# Shaping a minibinder against a Viridibacillus competence protein

The surface this binder covers on a competence protein from Viridibacillus is mostly one long helix, where aromatic and small nonpolar side chains lie among polar and charged ones. A strand, part of another helix and the chain's C-terminal tail flank it. The binder has 67 residues, arranged as two helices joined by a loop.

Target sequence: MDEKLTKLSNFTLSFSTFALMPVFEGNHIYTRVVEKEREFLVDARPSRVIHKSCSDYGTSFKLATNKSKEYLGARHKLPIVVAYDYGTPCIFMPTLSPSSHYNVWFAMHAIEFFEDAGPSKSLVSFKNGQDVEVDVSVITMRTQLAMAYFLQQRFEIKRPSLF

Starting binder sequence: NLTPEEVDEAYDEAVNSLRDSFIKEFTKLGVGGEKWKEAMQRNRDNLDGIDYAYEAAMRAALIAAAQ

Folding the sequences together gives this model.
């Protein structure tokens, strides 16, 4: 059965979203969205999906990136907070520079584990039992996850200056 | 003692130092293991301690500045 994924024209990521992955078809780039209980395509590249999602939650990709730089320092690829749910930040991590067409966004909350899958390759296992492979080392993935958790702890822990 | 501005600077330095140590340590650990969980908890405890010290120091600095 040809289970070609449904293509959506309008999508906003959420805590159900695990990954935003590029799919190349000719000169066009779609986003393969992996969620807890479904997968589908979005008729926009991953950078557009993440930018729109930030806007839909009342921030922007630029503001989210600047806030991450405040806590993590200036870096070429940074996890960002896309949304909040009752004080819980929804954090997505890039595998490459966000300007790269090959970049994959992973939700911090979706990750069960990473495995080394060869030179500059990692297996990413999600909490729902699905796996995907990415073309970056396991050290790269662990570094992104470390930054994401530090960011989470900074957002969850408010300064106690309460005058 | 410290001005409010100096308290902010000391806070930023402490948090930045902790961040760099945490990332360096955490990158070496497998997700979900015992050492991974210990590092997460230690980082949270250290951040809480830094935030607590900041509150006390800033309160004192603001009181002194008002005098």
């Amino acid at each position: 059965m040809d289970e070609k994924l449904t293509k959506l024209s309008n999508f906003t990521l959420s805590f159900s979203t695990f990954a935003l992955m590029p799919v190349f078809e000719g000169n066009h780039i779609y986003t393969r969205v992996v969620e807890k209980e479904r997968e589908f395509l979005v008729d926009a590249r991953p950078s557009r999906v993440i930018h729109k999602s930030c806007s839909d939650y009342g921030t922007s990709f630029k503001l989210a990136t600047n806030k991450s730089k405040e806590y993590l320092g200036a870096r070429h690829k940074l996890p960002i907070v896309v949304a909040y749910d009752y004080g819980t930040p929804c954090i997505f991590m890039p595998t490459l520079s966000p300007s790269s067409h090959y970049n994959v966004w992973f939700a911090m909350h979706a990750i069960e584990f990473f495995e080394d899958a060869g030179p500059s390759k990692s297996l990413v296992s999600f909490k729902n039992g699905q796996d995907v492979e990415v073309d970056v080392s396991v050290i790269t993935m662990r570094t992104q996850l470390a930054m994401a958790y530090f960011l989470q702890q900074r957002f969850e822990i408010k300064r106690p200056s309460l005058f | 003692n410290l001005t409010p501005e100096e308290v902010d600077e000391a806070y930023d330095e402490a948090v930045n130092s902790l961040r760099d140590s945490f990332i360096k340590e955490f990158t070496k650990l497998g997700v979900g293991g015992e050492k991974w969980k210990e590092a997460m908890q230690r980082n949270r405890d250290n951040l809480d301690g830094i935030d607590y010290a900041y509150e006390a120091a800033m309160r004192a600095a603001l009181i002194a500045a008002a005098q």

All structures and binding effects here come from computer predictions, with nothing measured. At each step a script makes one or two swaps in the working design, the best variant up to that point.

## 1. What does R44S do in the second helix?

Computed binding goes down. The binder's R44 lies against target Q153 and forms a salt bridge with E156. Serine is short and neutral, so it probably replaces neither interaction, though the variant's placement is too uncertain to tell. The starting design stays.

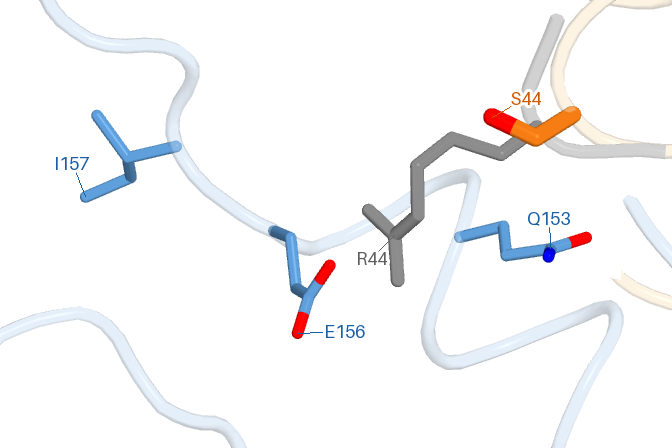
R44S beside target Q153, E156 and I157, with the old side chain gray, the new one orange and target residues blue. The close-ups each come from a single predicted structure, whose polar contacts are dashed; the text goes by what most predictions agree on, which may be fewer bonds.

## 2. How does R19D fare in the first helix?

It is expected to reduce affinity sharply, and is dropped. The binder's R19 sits near the target's R75, so a negative charge might seem attractive. But arginine also hydrogen bonds to the backbone of target Y71 and rests against L72 and F150. Aspartate likely lacks the reach, and no reliable binding arrangement emerges.

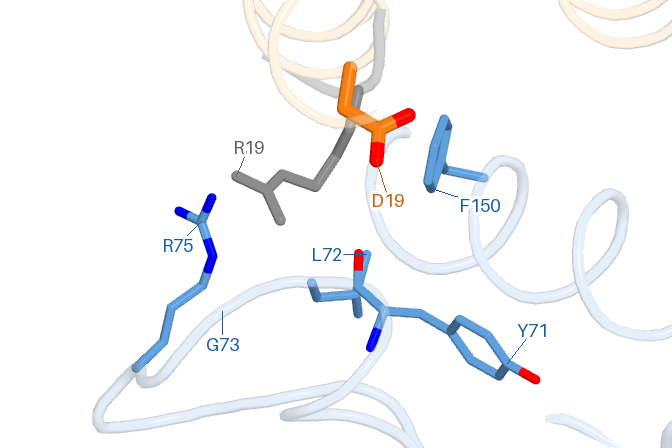
R19D laid onto the earlier design's pose, near target Y71, L72, G73, R75 and F150.

## 3. What happens with G30E in the loop?

Computed binding goes up. Glycine makes no consistent contact, while glutamate just reaches the target's R142. Attraction between opposite charges is a plausible reason for the gain, which comes even as binder F26 loses contact with target L145. E30 joins the working design.

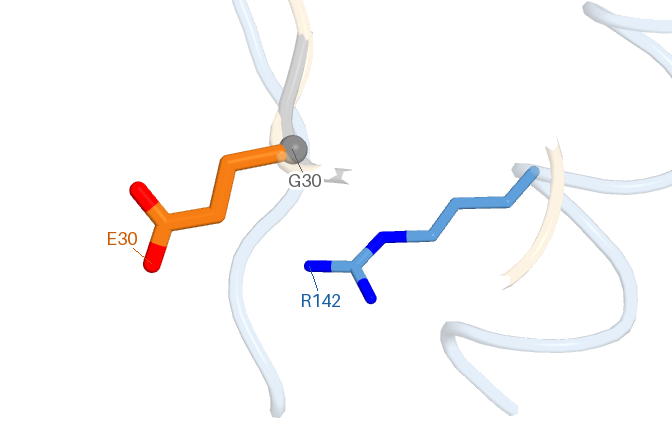
G30E beside target R142.

## 4. What about F22I with L29Y?

Computed binding falls steeply, and neither swap is kept. In the binder's first helix, F22 lies against target A146 and F150, while L29 in the loop only grazes R142. Isoleucine may fit poorly where a flat ring sat, but the variant cannot be placed reliably, and either swap could be responsible.

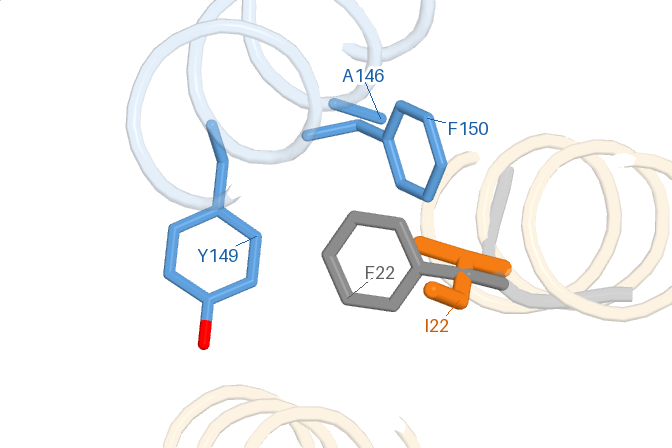
F22I with target A146, Y149 and F150.

## 5. How does F26I affect the first helix?

A large reduction in affinity is expected, so F26 stays. Its ring spans target A146 and Y149, whereas isoleucine reaches only A146. Binder F22 also loses its contact with A146, and a new salt bridge from binder D51 to target R154 does not compensate. Hydrophobicity alone seems insufficient here: shape and reach probably matter too.

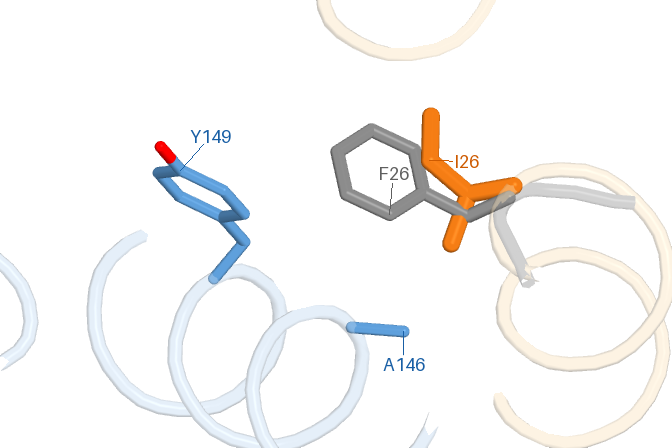
F26I with target A146 and Y149.

## 6. What do N43Y and R59D do together?

These second-helix swaps send computed binding far down and are discarded. The binder's N43 touches target F150 and hydrogen bonds to Q153, while its R59 meets F163 in the target's tail. Tyrosine could crowd the first site and aspartate could fall short of the second, but there is no dependable structure to judge from.

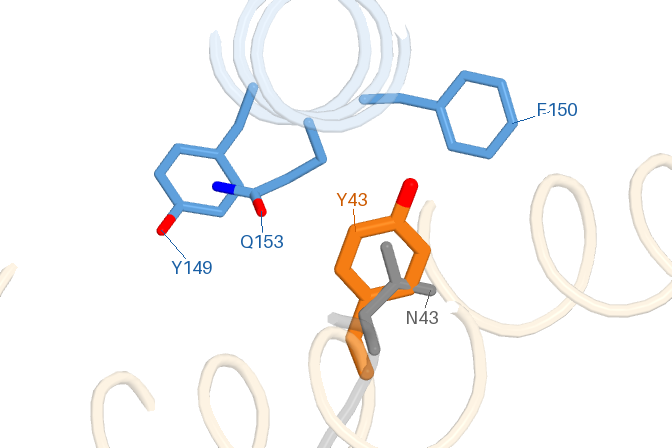
N43Y near target Y149, F150 and Q153.

## 7. What comes of pairing F26Y with R44Q?

The pair is expected to reduce affinity greatly, and the working design is unchanged. Tyrosine adds a hydroxyl to the ring facing target A146 and Y149, and glutamine removes the charge that pairs with target E156. Either could be costly, and the variant's position on the target is unresolved.

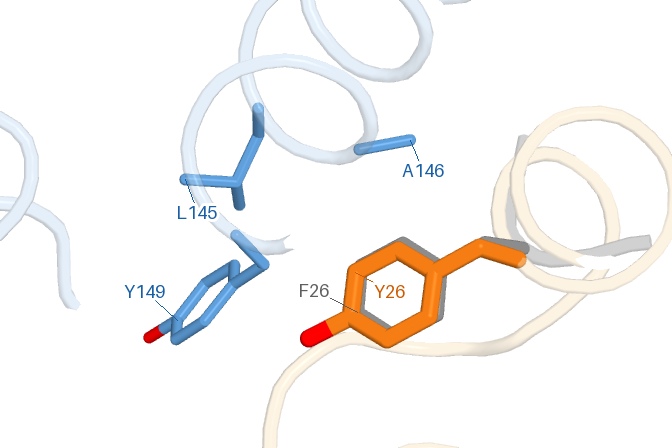
F26Y near target L145, A146 and Y149.

## 8. What does N43E change?

Computed binding drops. Glutamate still touches target F150 but loses asparagine's hydrogen bond to Q153. Binder F26 regains target L145 and binder D51 pairs with target R154, without offsetting the loss. A neutral amide, which can both donate and accept hydrogen bonds, appears to suit the site better. N43 remains.

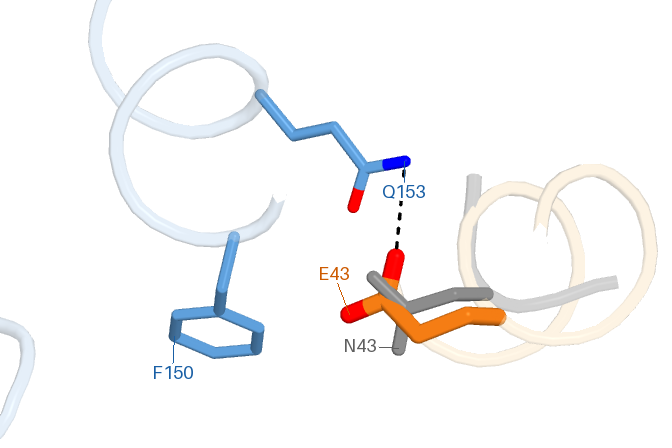
N43E beside target F150 and Q153.

## 9. How do M40V and E55V fare in the second helix?

Computed binding rises sharply, and both enter the working design. V40 keeps methionine's contact with target Y149 and the backbone hydrogen bond to Q153. Where E55 only brushed target R159 and L162, V55 settles against P160 and L162, nonpolar partners that suit valine.

Elsewhere, binder V15 gains contact with target F150, binder F26 with L145, and the backbone of binder R44 hydrogen bonds to Q153. A better fit at the tail is a tempting explanation, but neither swap is tested alone.

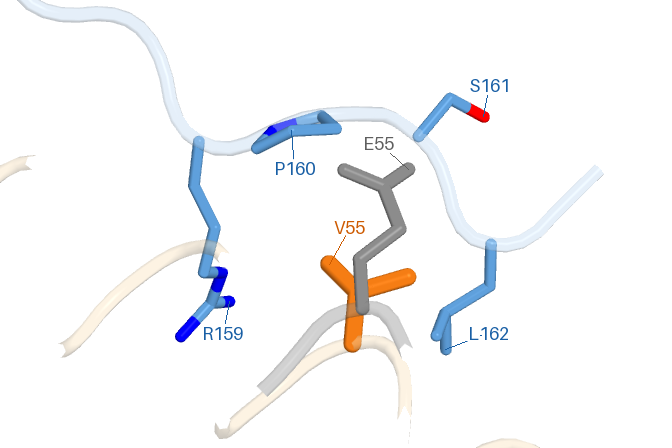
E55V with target R159, P160, S161 and L162.

## 10. What does R44S do in this background?

It is again expected to reduce affinity, so arginine stays. R44 now lies along target Q153 and I157, bonds to Q153 through its backbone and pairs with E156. Serine merely skims Q153 and I157, and binder D51 loses contact with target R159. Both tests suggest that length and positive charge are useful here.

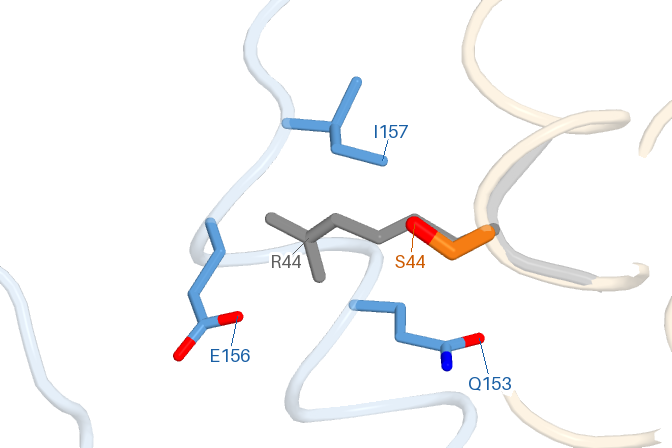
R44S near target Q153, E156 and I157.

## 11. What follows from T27E plus M58L?

Computed binding goes down a long way, and both are set aside. In the binder's first helix, T27 touches target R142 and T143 and hydrogen bonds to R142 through its backbone. In the second, M58 meets target L162. Neither replacement holds a consistent contact, and the binder shifts, losing R44's backbone bond to target Q153. The two swaps' effects cannot be separated.

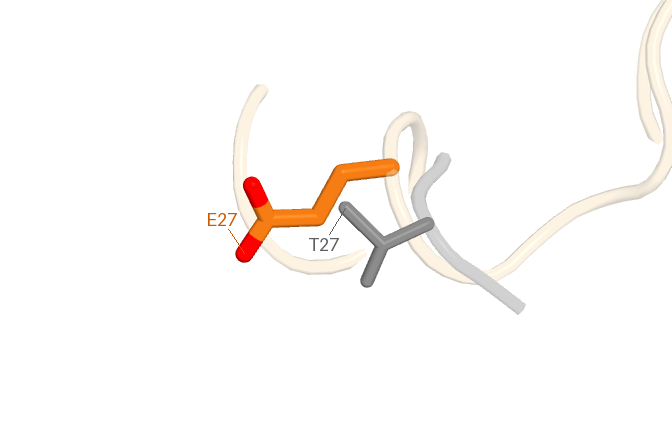
T27E with the old binder laid onto the new pose, and no target residue close enough to draw.

## 12. How does R59E play out?

Affinity is expected to decrease, and R59 is retained. Late in the binder's second helix, this arginine hydrogen bonds to the backbone of target S161 and leans on L162. Glutamate cannot donate that bond and hardly reaches L162. Binder D51 and Y54 also lose target R159, suggesting a looser hold on the tail, although binder R19 gains a bond to target Y71's backbone.

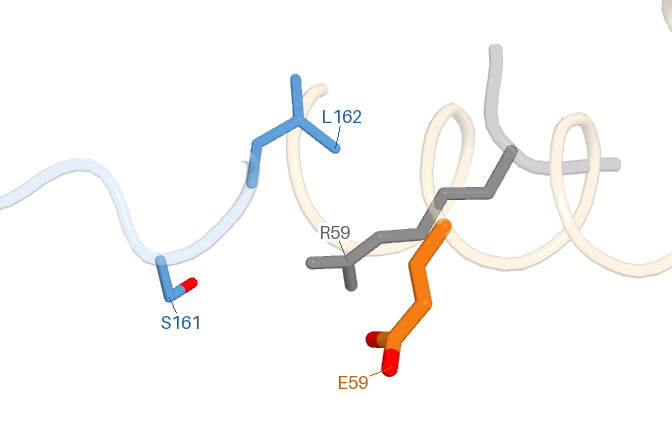
R59E beside target S161 and L162.

## 13. What happens with V31E in the loop?

Computed binding plunges, so valine stays. V31 nestles against target F114 and L145, while the variant has no trustworthy placement. Burying a charge against that nonpolar patch would probably be costly. Compare the neighboring position 30, where glutamate has a target arginine to face.

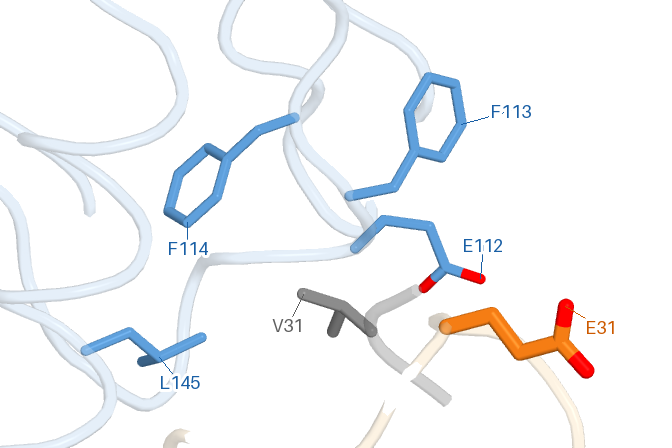
V31E laid onto the earlier design's pose, near target E112, F113, F114 and L145.

## 14. What is the effect of R19A?

The swap is expected to reduce affinity substantially and is not kept. Alanine still touches target F150, but gives up arginine's contact with L72 and its hydrogen bond to that residue's backbone. New contacts elsewhere, including binder L18 with target F150, fall short of compensating. Together with R19D, this suggests that arginine's reach and bonding outweigh any repulsion from target R75.

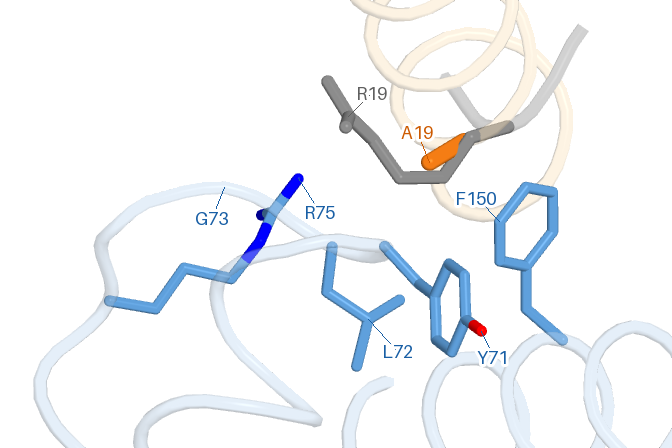
R19A with target Y71, L72, G73, R75 and F150.

## 15. What about F22R with L62I?

Computed binding drops heavily, and the pair is left out. The binder's F22 sits among target A146, Y149 and F150, whereas its L62, in the second helix, has no lasting contact. A charge in place of the nonpolar ring is the likelier cause, but the swaps come together and the resulting complex is uncertain.

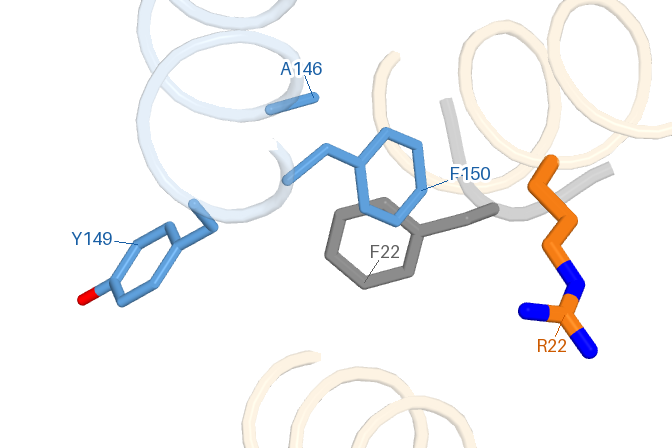
F22R beside target A146, Y149 and F150.

## 16. How does Y11M fare in the first helix?

Computed binding goes down markedly, so Y11 stays. Tyrosine hydrogen bonds to target R154, while methionine, with no hydroxyl, makes only glancing contact with R154 and R159. Hydrogen bonds from binder R44 to target Q153 and binder R59 to target S161 also disappear, so tyrosine may help seat the wider interface.

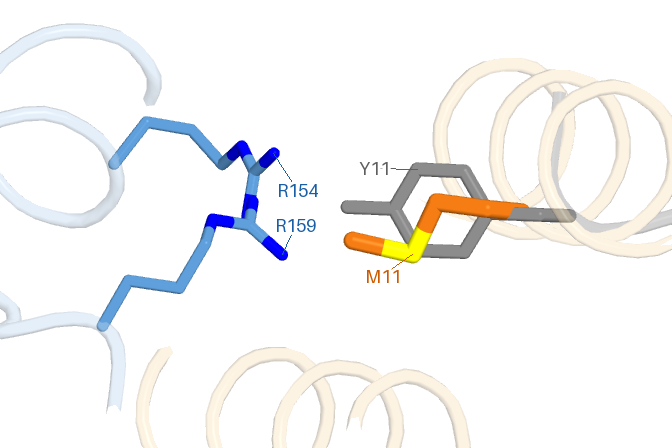
Y11M near target R154 and R159.

## 17. What do F26L and T27I do side by side?

They are expected to reduce affinity severely, and neither carries forward. Leucine keeps target A146 but loses L145 and Y149. Isoleucine keeps target T143 but loses R142, including the backbone hydrogen bond. The binder moves, and its D20 no longer pairs with target R75. The pattern echoes F26I, although T27I may contribute.

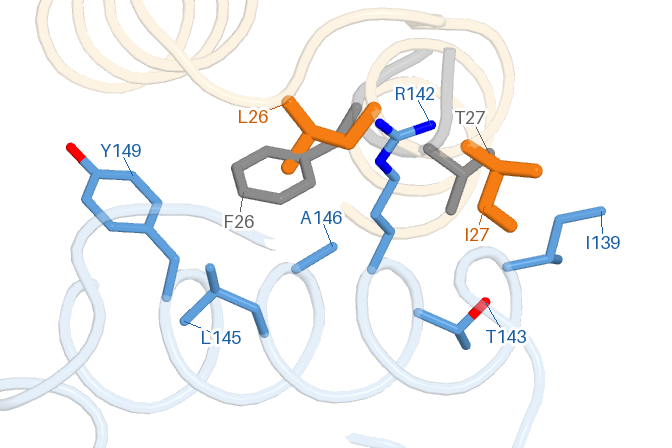
F26L and T27I with target I139, R142, T143, L145, A146 and Y149.

## 18. What does D48I do in the second helix?

It is expected to enhance affinity, and is kept. Both side chains touch target I157, but isoleucine offers a nonpolar surface where aspartate presented a charge. That closer chemical match probably explains the gain, despite the loss of the salt bridge between binder D51 and target R154.

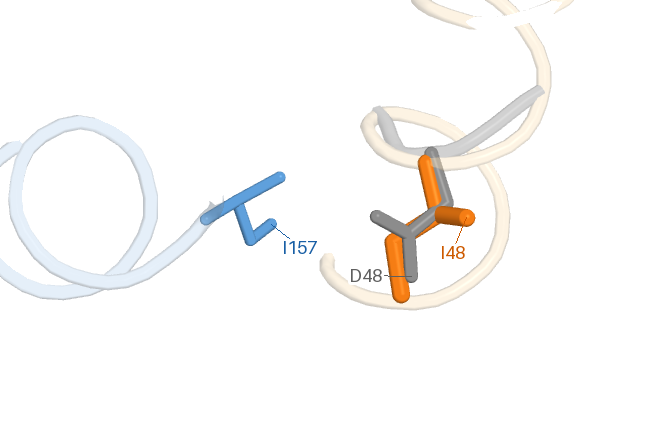
D48I beside target I157.

## What this target wants from a binder

The best design of the series carries G30E, M40V, D48I and E55V. Its computed binding is far above the starting design's, and its interface is predicted with confidence.

Final binder sequence: NLTPEEVDEAYDEAVNSLRDSFIKEFTKLEVGGEKWKEAVQRNRDNLIGIDYAYVAAMRAALIAAAQ

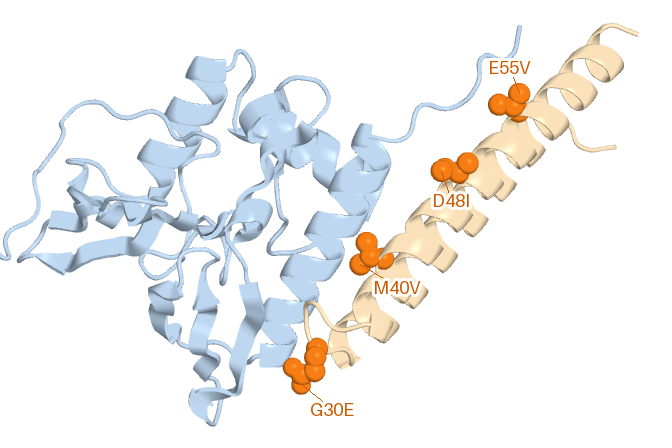
The final complex, with the target pale blue, the binder pale orange and side chains that differ from the start as orange spheres.

The predictions favor a nonpolar core against target L145, A146, Y149 and F150, built around the binder's F22 and F26. The case for a ring is clearest at 26, since 22 changes only in paired swaps. Around this core, they favor branched nonpolar side chains: V31 against target F114 and L145, I48 against I157, and V55 against P160 and L162, the last evaluated only together with V40.

The favored polar residues each have a specific partner. On the binder, Y11 and N43 hydrogen bond to target R154 and Q153, while E30 and R44 form salt bridges with target R142 and E156. Long arginines at 19 and 59 reach the target's L72 region and its tail. T27 also looks worth keeping, though that evidence comes from paired swaps.

The predictions argue against shortening those arginines or reversing their charge, giving up the hydrogen bonds at 11 and 43, trading the core rings for aliphatic side chains, and placing a charge against a nonpolar patch.